# Side-chain replacements in a minibinder for phosphodiesterase subunit delta

The starting design is a helical minibinder of 68 residues that sits with its third and fourth helices against the target, retinal rod rhodopsin-sensitive cGMP 3',5'-cyclic phosphodiesterase subunit delta. All structures and binding outcomes here are computer predictions, not measurements.

Target sequence: SQESLDCRWCEDKGVENWMNLRDAESGKVLWQGTDDLSMPEVEHEARVPKKILKCKAVSRELNFSSAEQMEKFRLEQKVYFKGQCLEEWFFEFGFVIPNSTNTWQSLIEAAPESQMMPANVLTGNVVIETKFYDDELLVSTSKVRLFYV

Starting design: GPSLEEILNDREMRRLIREYREKLREAGGDEEDEEVEEAYAEIFFYLIDELGLTPIEIQRRQKEIFSQ

In silico complex, binder last:
Amino acid sequence: SQESLDCRWCEDKGVENWMNLRDAESGKVLWQGTDDLSMPEVEHEARVPKKILKCKAVSRELNFSSAEQMEKFRLEQKVYFKGQCLEEWFFEFGFVIPNSTNTWQSLIEAAPESQMMPANVLTGNVVIETKFYDDELLVSTSKVRLFYV
Amino acid sequence: GPSLEEILNDREMRRLIREYREKLREAGGDEEDEEVEEAYAEIFFYLIDELGLTPIEIQRRQKEIFSQ
């Protein structure tokens, strides 16, 4: 059978166990999920509170596991609105020990607090595309549609 | 895409802006009022879906469009 780059992450038993999004200033948890949002082939959905749009910075805690070693685990994320890319983010974890479970903290600094697009325009129209890489090797692509509630 | 003048002279845009202004006045200037937010959103969707502006183009012209 053909080795699939579409799900190398799955073959290596990569999984996202849980994720928190916190207001970086207060430490308050704004959103929490235990669904594995890394799974390809399905457009995931996440309902996040509207107030996240007002945060100056969001702290993301991502817990993930992998059976296989990765030399330079990293993410490239694109924020799409109705199919148009508005932002692109890059995050690097680094070396992943085989059969490990890791918590990865990233700081996401939001655009200026002034609201250019209101939550009721954004809700249901924003898709986060995440490409998972080991260095230059694309190991998975996942998509999450956001609803602001 | 359309120029600022073309946007401001568009008949539907004029109607939508007038409705937004009316809702804002009825809400006492409360931009977070639900009906005000809905009227505001209709303007964004019209600009995108009917007039073909990108979100970035709307951002650049927002003050001029909404100050009329």
């Amino acid at each position: 059978s053909q080795e699939s780059l579409d799900c190398r992450w799955c073959e290596d038993k990569g999984v996202e166990n849980w994720m928190n999004l916190r207001d970086a200033e207060s430490g308050k948890v704004l959103w929490q999920g235990t669904d594995d949002l890394s799974m390809p082939e399905v457009e995931h959905e996440a309902r996040v509170p509207k107030k996240i749009l007002k945060c100056k910075a969001v702290s993301r805690e991502l817990n993930f596991s992998s059976a296989e070693q990765m030399e330079k685990f990293r993410l490239e994320q694109k924020v799409y609105f109705k199919g148009q890319c508005l932002e692109e983010w890059f995050f690097e974890f680094g070396f992943v020990i085989p059969n490990s479970t890791n918590t990865w903290q990233s700081l996401i600094e939001a655009a200026p607090e002034s609201q250019m697009m209101p939550a009721n325009v954004l809700t249901g129209n924003v898709v986060i595309e995440t490409k998972f890489y080991d260095d230059e090797l694309l190991v998975s692509t996942s998509k999450v549609r956001l609803f602001y509630v | 895409g359309p120029s600022l003048e073309e946007i401001l002279n568009d008949r539907e845009m004029r109607r939508l802006i007038r409705e937004y202004r009316e809702k804002l006045r009825e809400a006492g200037g409360d931009e977070e009022d639900e009906e005000v937010e809905e009227a505001y959103a209709e303007i964004f969707f019209y600009l995108i879906d009917e007039l073909g502006l990108t979100p970035i183009e709307i951002q650049r012209r927002q003050k001029e469009i909404f100050s009329q």

On binder helix 3, the backbone of Glu37 hydrogen-bonds to target Asn120. Tyr40, Phe44 and Phe45 cover a nonpolar patch formed by target Met117, Pro118 and Val121, and Ile48 rests on target Phe81. Binder Thr54, in the following loop, meets target Gln84. On helix 4, Pro55 lies against target Phe81 and Leu86, and Gln59 against target Met116. Each round makes replacements in the binder and is compared with the baseline, the best design up to that point.

Round 1. If E38M, I48T and P55S are engineered into the binder, the target is predicted to find it a looser partner. The variant cannot be placed reliably, so its contacts are unknown. Ile48 and Pro55 both lay against target Phe81, and small polar side chains plausibly cover that ring less well. Glu38 only grazed target Asn120. The three effects cannot be separated.

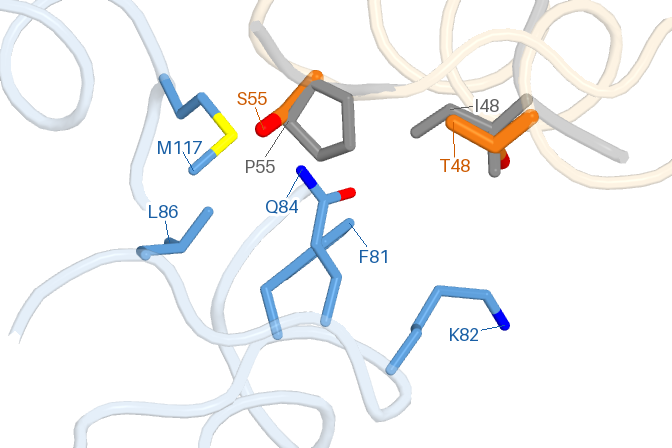
Close-up of P55S and I48T near target Phe81, Gln84 and Leu86, with old side chains in gray, new ones in orange and target residues in blue. In every panel, a dashed line is a polar contact in that particular model; some don't hold up in repeat predictions, and the text doesn't count them.

Round 2. Carrying E37I and E38H, the binder is expected to bind the target less readily. Its position is again uncertain. Glu37 bonded to target Asn120 through its backbone, which isoleucine also has, so the old contacts offer no clear explanation. The starting design remains the baseline.

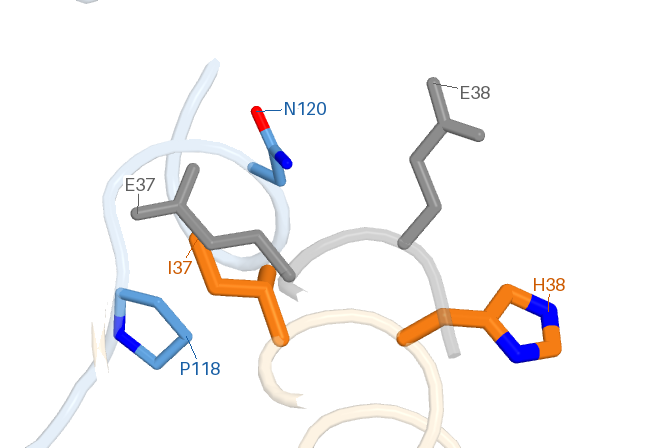
Close-up of E37I and E38H with target Pro118 and Asn120.

Round 3. The I48F change greatly helps predicted binding. Ile48 reached only target Phe81, whereas Phe48 lies against both Phe81 and Lys82, and binder Phe45 now meets Phe81 too. The larger, flat side chain probably covers more of the target's aromatic ring and the hydrocarbon stem of the lysine. This design becomes the baseline.

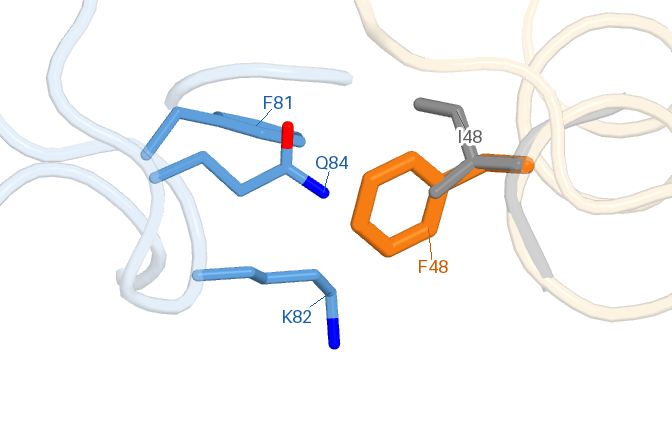
Close-up of I48F with target Phe81, Lys82 and Gln84.

Round 4. With Q59A and Q62H engineered in, the target is predicted to find the binder a tighter partner. Ala59 keeps the contact with target Met116 and adds Glu113, while His62 settles against Met116, which Gln62 only brushed. A short side chain beside a ring may let helix 4 sit more snugly. Elsewhere, binder Tyr40 gains a hydrogen bond to the Met116 backbone and Asp49 a salt bridge to target Lys82, although Tyr40 leaves Val121 and Phe45 leaves Phe81 and Lys82. Both replacements are carried forward and share the credit.

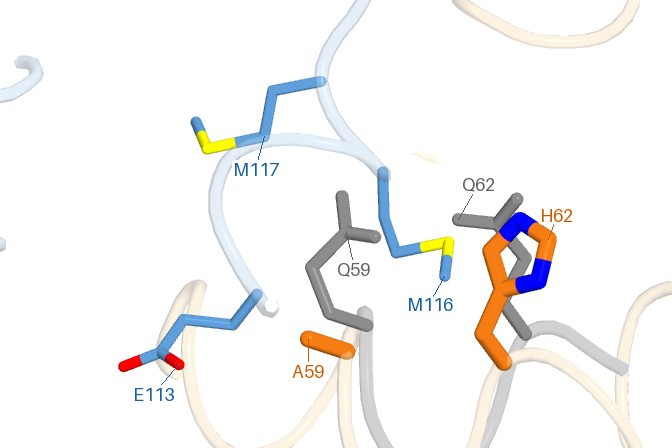
Close-up of Q59A and Q62H with target Glu113, Met116 and Met117.

Round 5. Bearing E32A, E38R and A41V, the binder is expected to bind the target much less readily. Glu32, in a binder loop, formed a salt bridge with target Lys54 that alanine cannot make. Arg38 has no lasting contact, and Val41 presses on target Asn120, which Ala41 only skimmed. Binder Glu37 trades its backbone hydrogen bond to Asn120 for a side-chain one. Lost charge pairing and crowding near Asn120 are both possible causes.

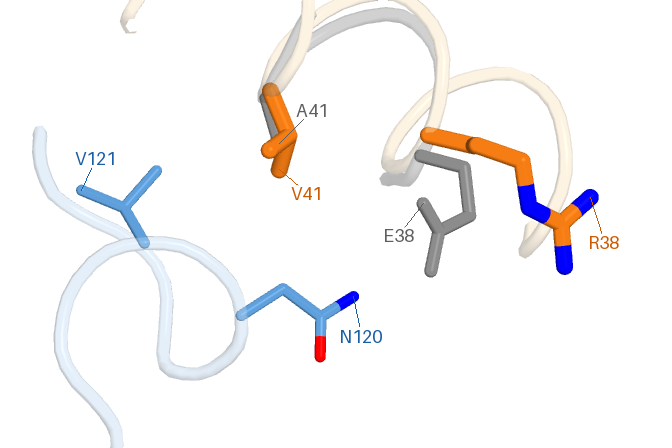
Close-up of A41V and E38R with target Asn120 and Val121.

Round 6. Together, E32A and Y40M badly hurt predicted binding. The bridge to target Lys54 goes again, and Met40 retains neither the tyrosine's hydrogen bond to the target Met116 backbone nor its contact with Pro118. A flexible chain without a hydroxyl is probably a poor substitute for that ring. The bridge from binder Asp49 to target Lys82 also breaks.

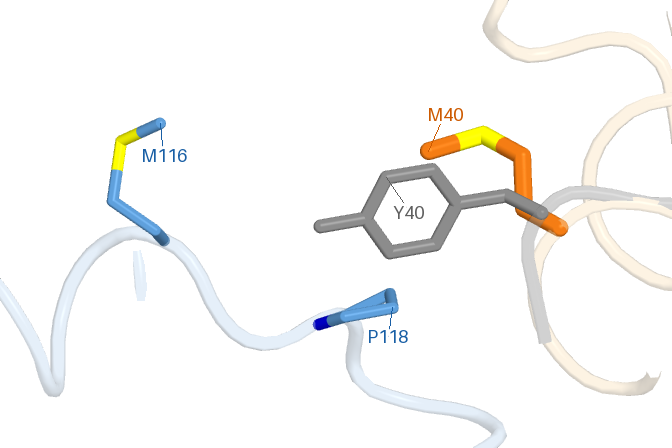
Close-up of Y40M with target Met116 and Pro118.

Round 7. If A41Y is introduced, the target is predicted to find the binder a looser partner. Tyr41 lies firmly against target Asn120 and Val121, which alanine hardly reached, and binder Tyr40 and Phe45 regain contacts. However, Asp49 loses its bridge to target Lys82 and Pro55 leaves target Met117. Bulk at position 41 may shift the binder, adding contact nearby at the expense of more distant sites.

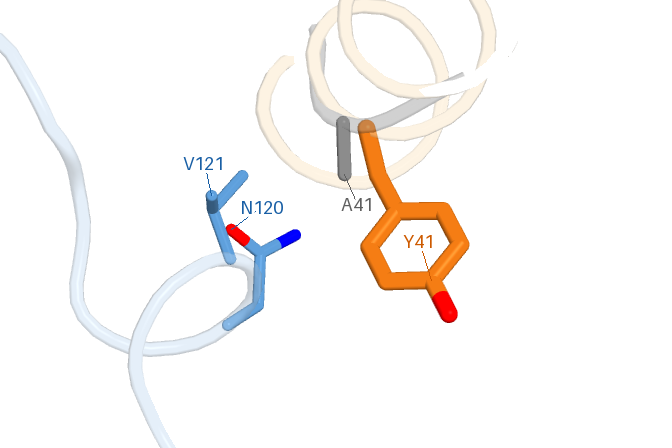
Close-up of A41Y with target Asn120 and Val121.

Round 8. Given E38D, F44Y and I56F, the binder is expected to bind the target more readily. The contacts do not show why. Tyr44 covers target Phe81, Met117 and Val121 just as Phe44 did, and Asp38 still only grazes Asn120. Phe56 has no persistent partner where Ile56 brushed target Glu113, and binder Pro55 loses Phe81. All three replacements enter the baseline.

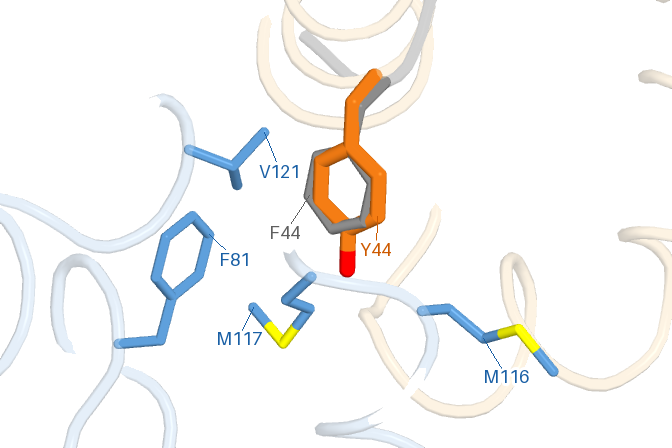
Close-up of F44Y with target Phe81, Met116, Met117 and Val121.

Round 9. The combination of E32W and E37T hurts predicted binding. Trp32 leans on target Lys54 but cannot pair with its charge, while Thr37 preserves the backbone hydrogen bond to target Asn120. Binder Asp38 and Ala59 gain contacts with Asn120 and Met116, respectively, and Pro55 loses Met117. The missing salt bridge is a plausible cause, though it is not tested alone.

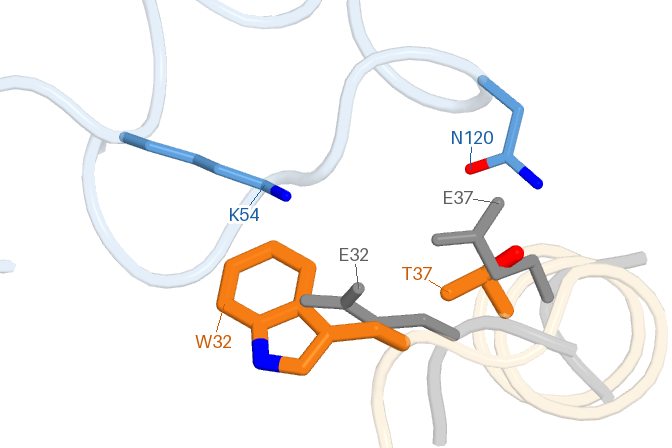
Close-up of E32W and E37T with target Lys54 and Asn120.

Round 10. If Y40F is engineered in, the target is predicted to find the binder a looser partner. Phe40 stays on target Pro118 and adds Val121, but the hydrogen bond to the Met116 backbone disappears, and binder Pro55 leaves Met117. Because only a hydroxyl is removed, that bond appears to be worth more than the added nonpolar contact.

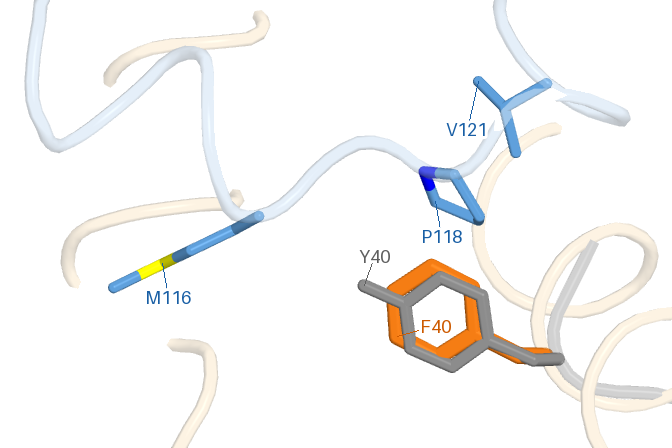
Close-up of Y40F with target Met116, Pro118 and Val121.

Round 11. With A41T and A59H, the binder is expected to bind the target far less readily. Thr41 presses against target Asn120 and Val121, and His59 extends beyond Glu113 to Pro112 and Met116. The backbone hydrogen bond from binder Glu37 to Asn120 is lost. Either larger side chain could be holding the helices off the target at a place where alanine fits.

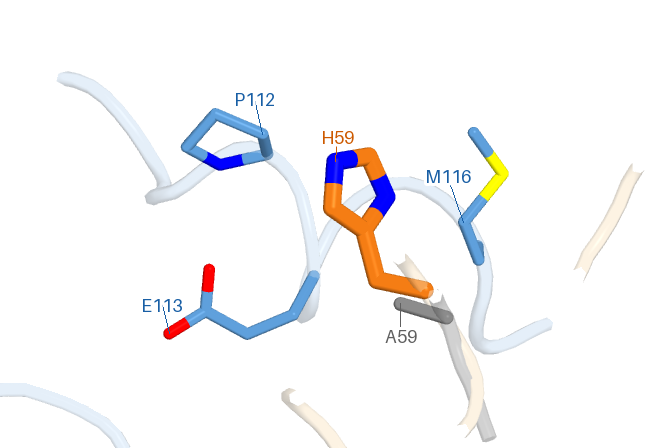
Close-up of A59H with target Pro112, Glu113 and Met116.

Round 12. The pairing of E32Y and F48E severely hurts predicted binding. Tyr32 lies along target Lys51 and Lys54 without a salt bridge, and Glu48 gives up the contacts with target Phe81 and Lys82. Binder Tyr44 also leaves Phe81, Asp49 loses Lys82, and Glu37 exchanges its bond to Asn120 for a bridge to target Lys50. A carboxylate is probably ill suited to covering Phe81, even with a lysine nearby.

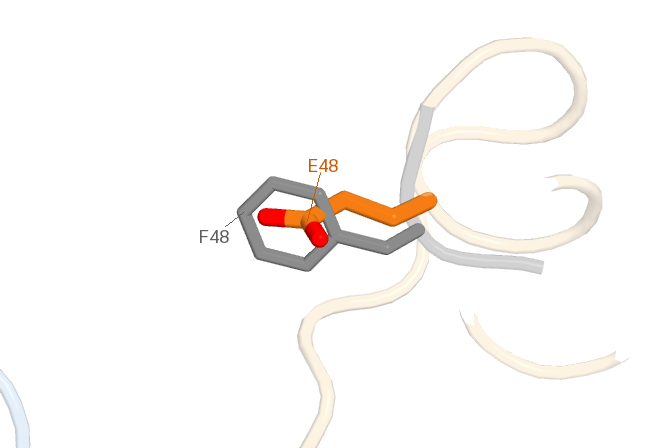
Close-up of F48E, with the old binder overlaid on the new pose and no target residue near enough to be drawn.

Round 13. If Y44F and H62Q restore the original residues at these positions, the target is predicted to find the binder a much looser partner. Phe44 still covers target Phe81, Met117 and Val121, and Gln62 still meets Met116, so the contacts leave the drop unexplained. At least one of Tyr44 and His62 appears to matter, but this round cannot say which.

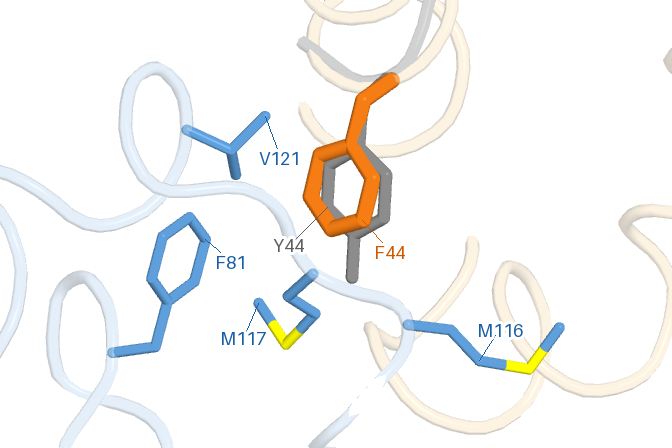
Close-up of Y44F with target Phe81, Met116, Met117 and Val121.

Round 14. Carrying F45N, the binder is expected to bind the target less readily. Phe45 rested on target Val121, whereas Asn45 only skims Val121 and Lys82. A short polar amide probably buries too little of this nonpolar surface, and new contacts from binder Asp38 and Ala59 do not compensate.

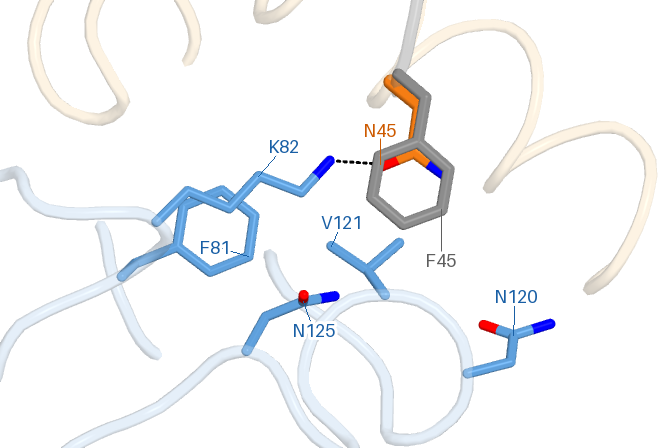
Close-up of F45N with target Phe81, Lys82, Asn120, Val121 and Asn125.

Round 15. Made together, F45L and F48H greatly hurt predicted binding. Leu45 keeps the contact with target Val121, and His48 keeps Phe81 and Lys82 while adding a hydrogen bond to Gln84. Binder Tyr44, however, leaves Phe81. The smaller side chains may cover this area less fully than two phenylalanines, a loss the new bond does not offset.

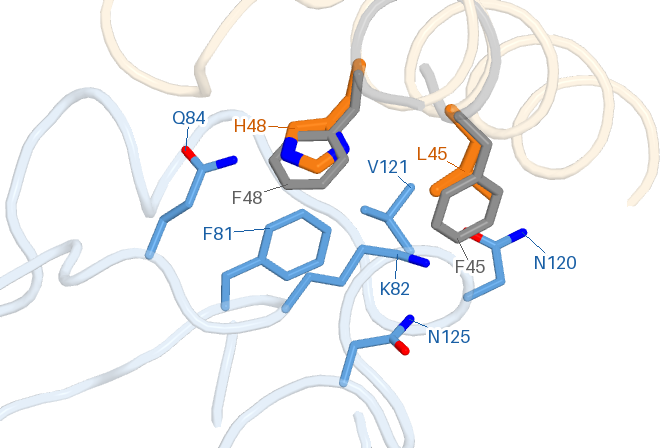
Close-up of F48H and F45L with target Phe81, Lys82, Gln84 and Val121.

Round 16. If E32D, D38T and A41V are introduced, the target is predicted to find the binder a far looser partner. Asp32 keeps the negative charge but seems too short to bridge to target Lys54, and Thr38 drops the faint contact with Asn120. Val41 pushes against Asn120 and Val121. As in rounds 5 and 11, a branched side chain at position 41 coincides with loss of the backbone hydrogen bond from binder Glu37.

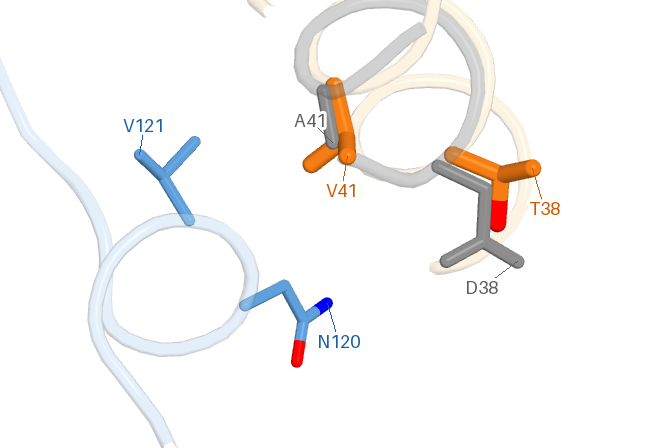
Close-up of A41V and D38T with target Asn120 and Val121.

Round 17. With D38Y, the binder is expected to bind the target about as before. Tyrosine, like aspartate, only grazes target Asn120. Tolerance of so large a change in size and charge suggests that position 38 lies at the edge of the interface. The baseline keeps Asp38.

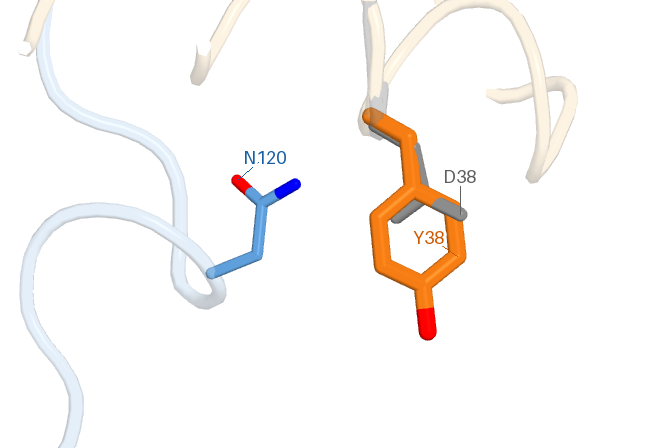
Close-up of D38Y with target Asn120.

Round 18. The P55V change helps predicted binding. At the start of helix 4, Pro55 touched target Leu86 and Met117. Val55 keeps both, adds Phe81, Gln84 and Glu113, and hydrogen-bonds to Gln84 through its backbone. Valine has the backbone NH that proline lacks, which may account for that bond, and its branched side chain appears to fit the largely nonpolar surroundings. Binder Ala59 also regains target Met116, and the replacement is kept.

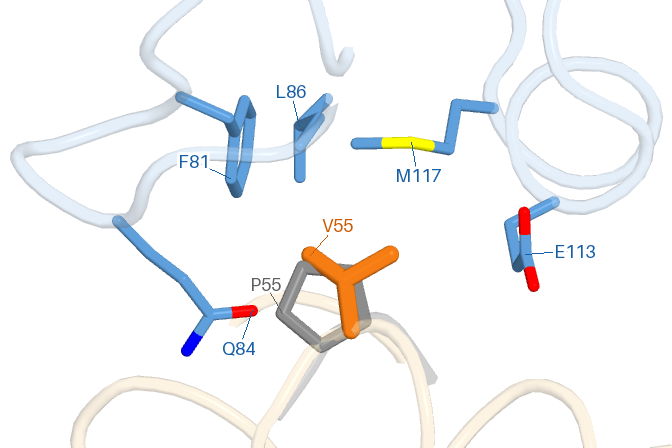
Close-up of P55V with target Phe81, Gln84, Leu86, Glu113 and Met117.

The design from round 18 is the best overall. It carries E38D, F44Y, I48F, P55V, I56F, Q59A and Q62H, has a confidently modelled interface, and is predicted to bind far better than the starting design.

Final design: GPSLEEILNDREMRRLIREYREKLREAGGDEEDEEVEDAYAEIYFYLFDELGLTVFEIARRHKEIFSQ

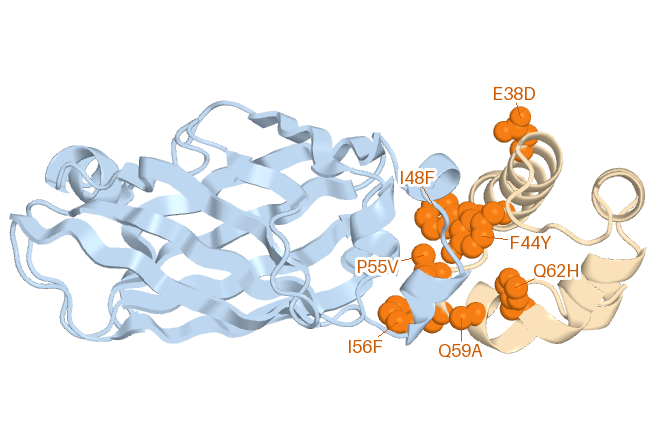
The whole final complex, with the target in pale blue, the binder in pale orange and the side chains that differ from the start as orange spheres.

For this target, the predictions favor nonpolar cover over Phe81, Leu86, Met117, Pro118 and Val121. The best-supported binder residues are phenylalanine at 48 against Phe81, phenylalanine at 45 against Val121, valine at 55 beside Gln84 and Leu86, and tyrosine at 40, with its ring on Pro118 and its hydroxyl at the Met116 backbone. Tyr44 in the central patch, and Ala59, His62 and Phe56 along the target's Glu113 and Met116, are favored only as parts of combined replacements.

Around this core, the favored design pairs binder Glu32 with target Lys54 and Asp49 with Lys82, and holds the Glu37 backbone against Asn120. Position 38 appears permissive. The predictions argue against enlarging Ala41, removing the Tyr40 hydroxyl, or placing polar side chains at 45 or 48, and, less directly, against shortening or neutralizing Glu32. Extra contacts alone do not ensure better predicted binding, particularly when existing hydrogen bonds or salt bridges are lost.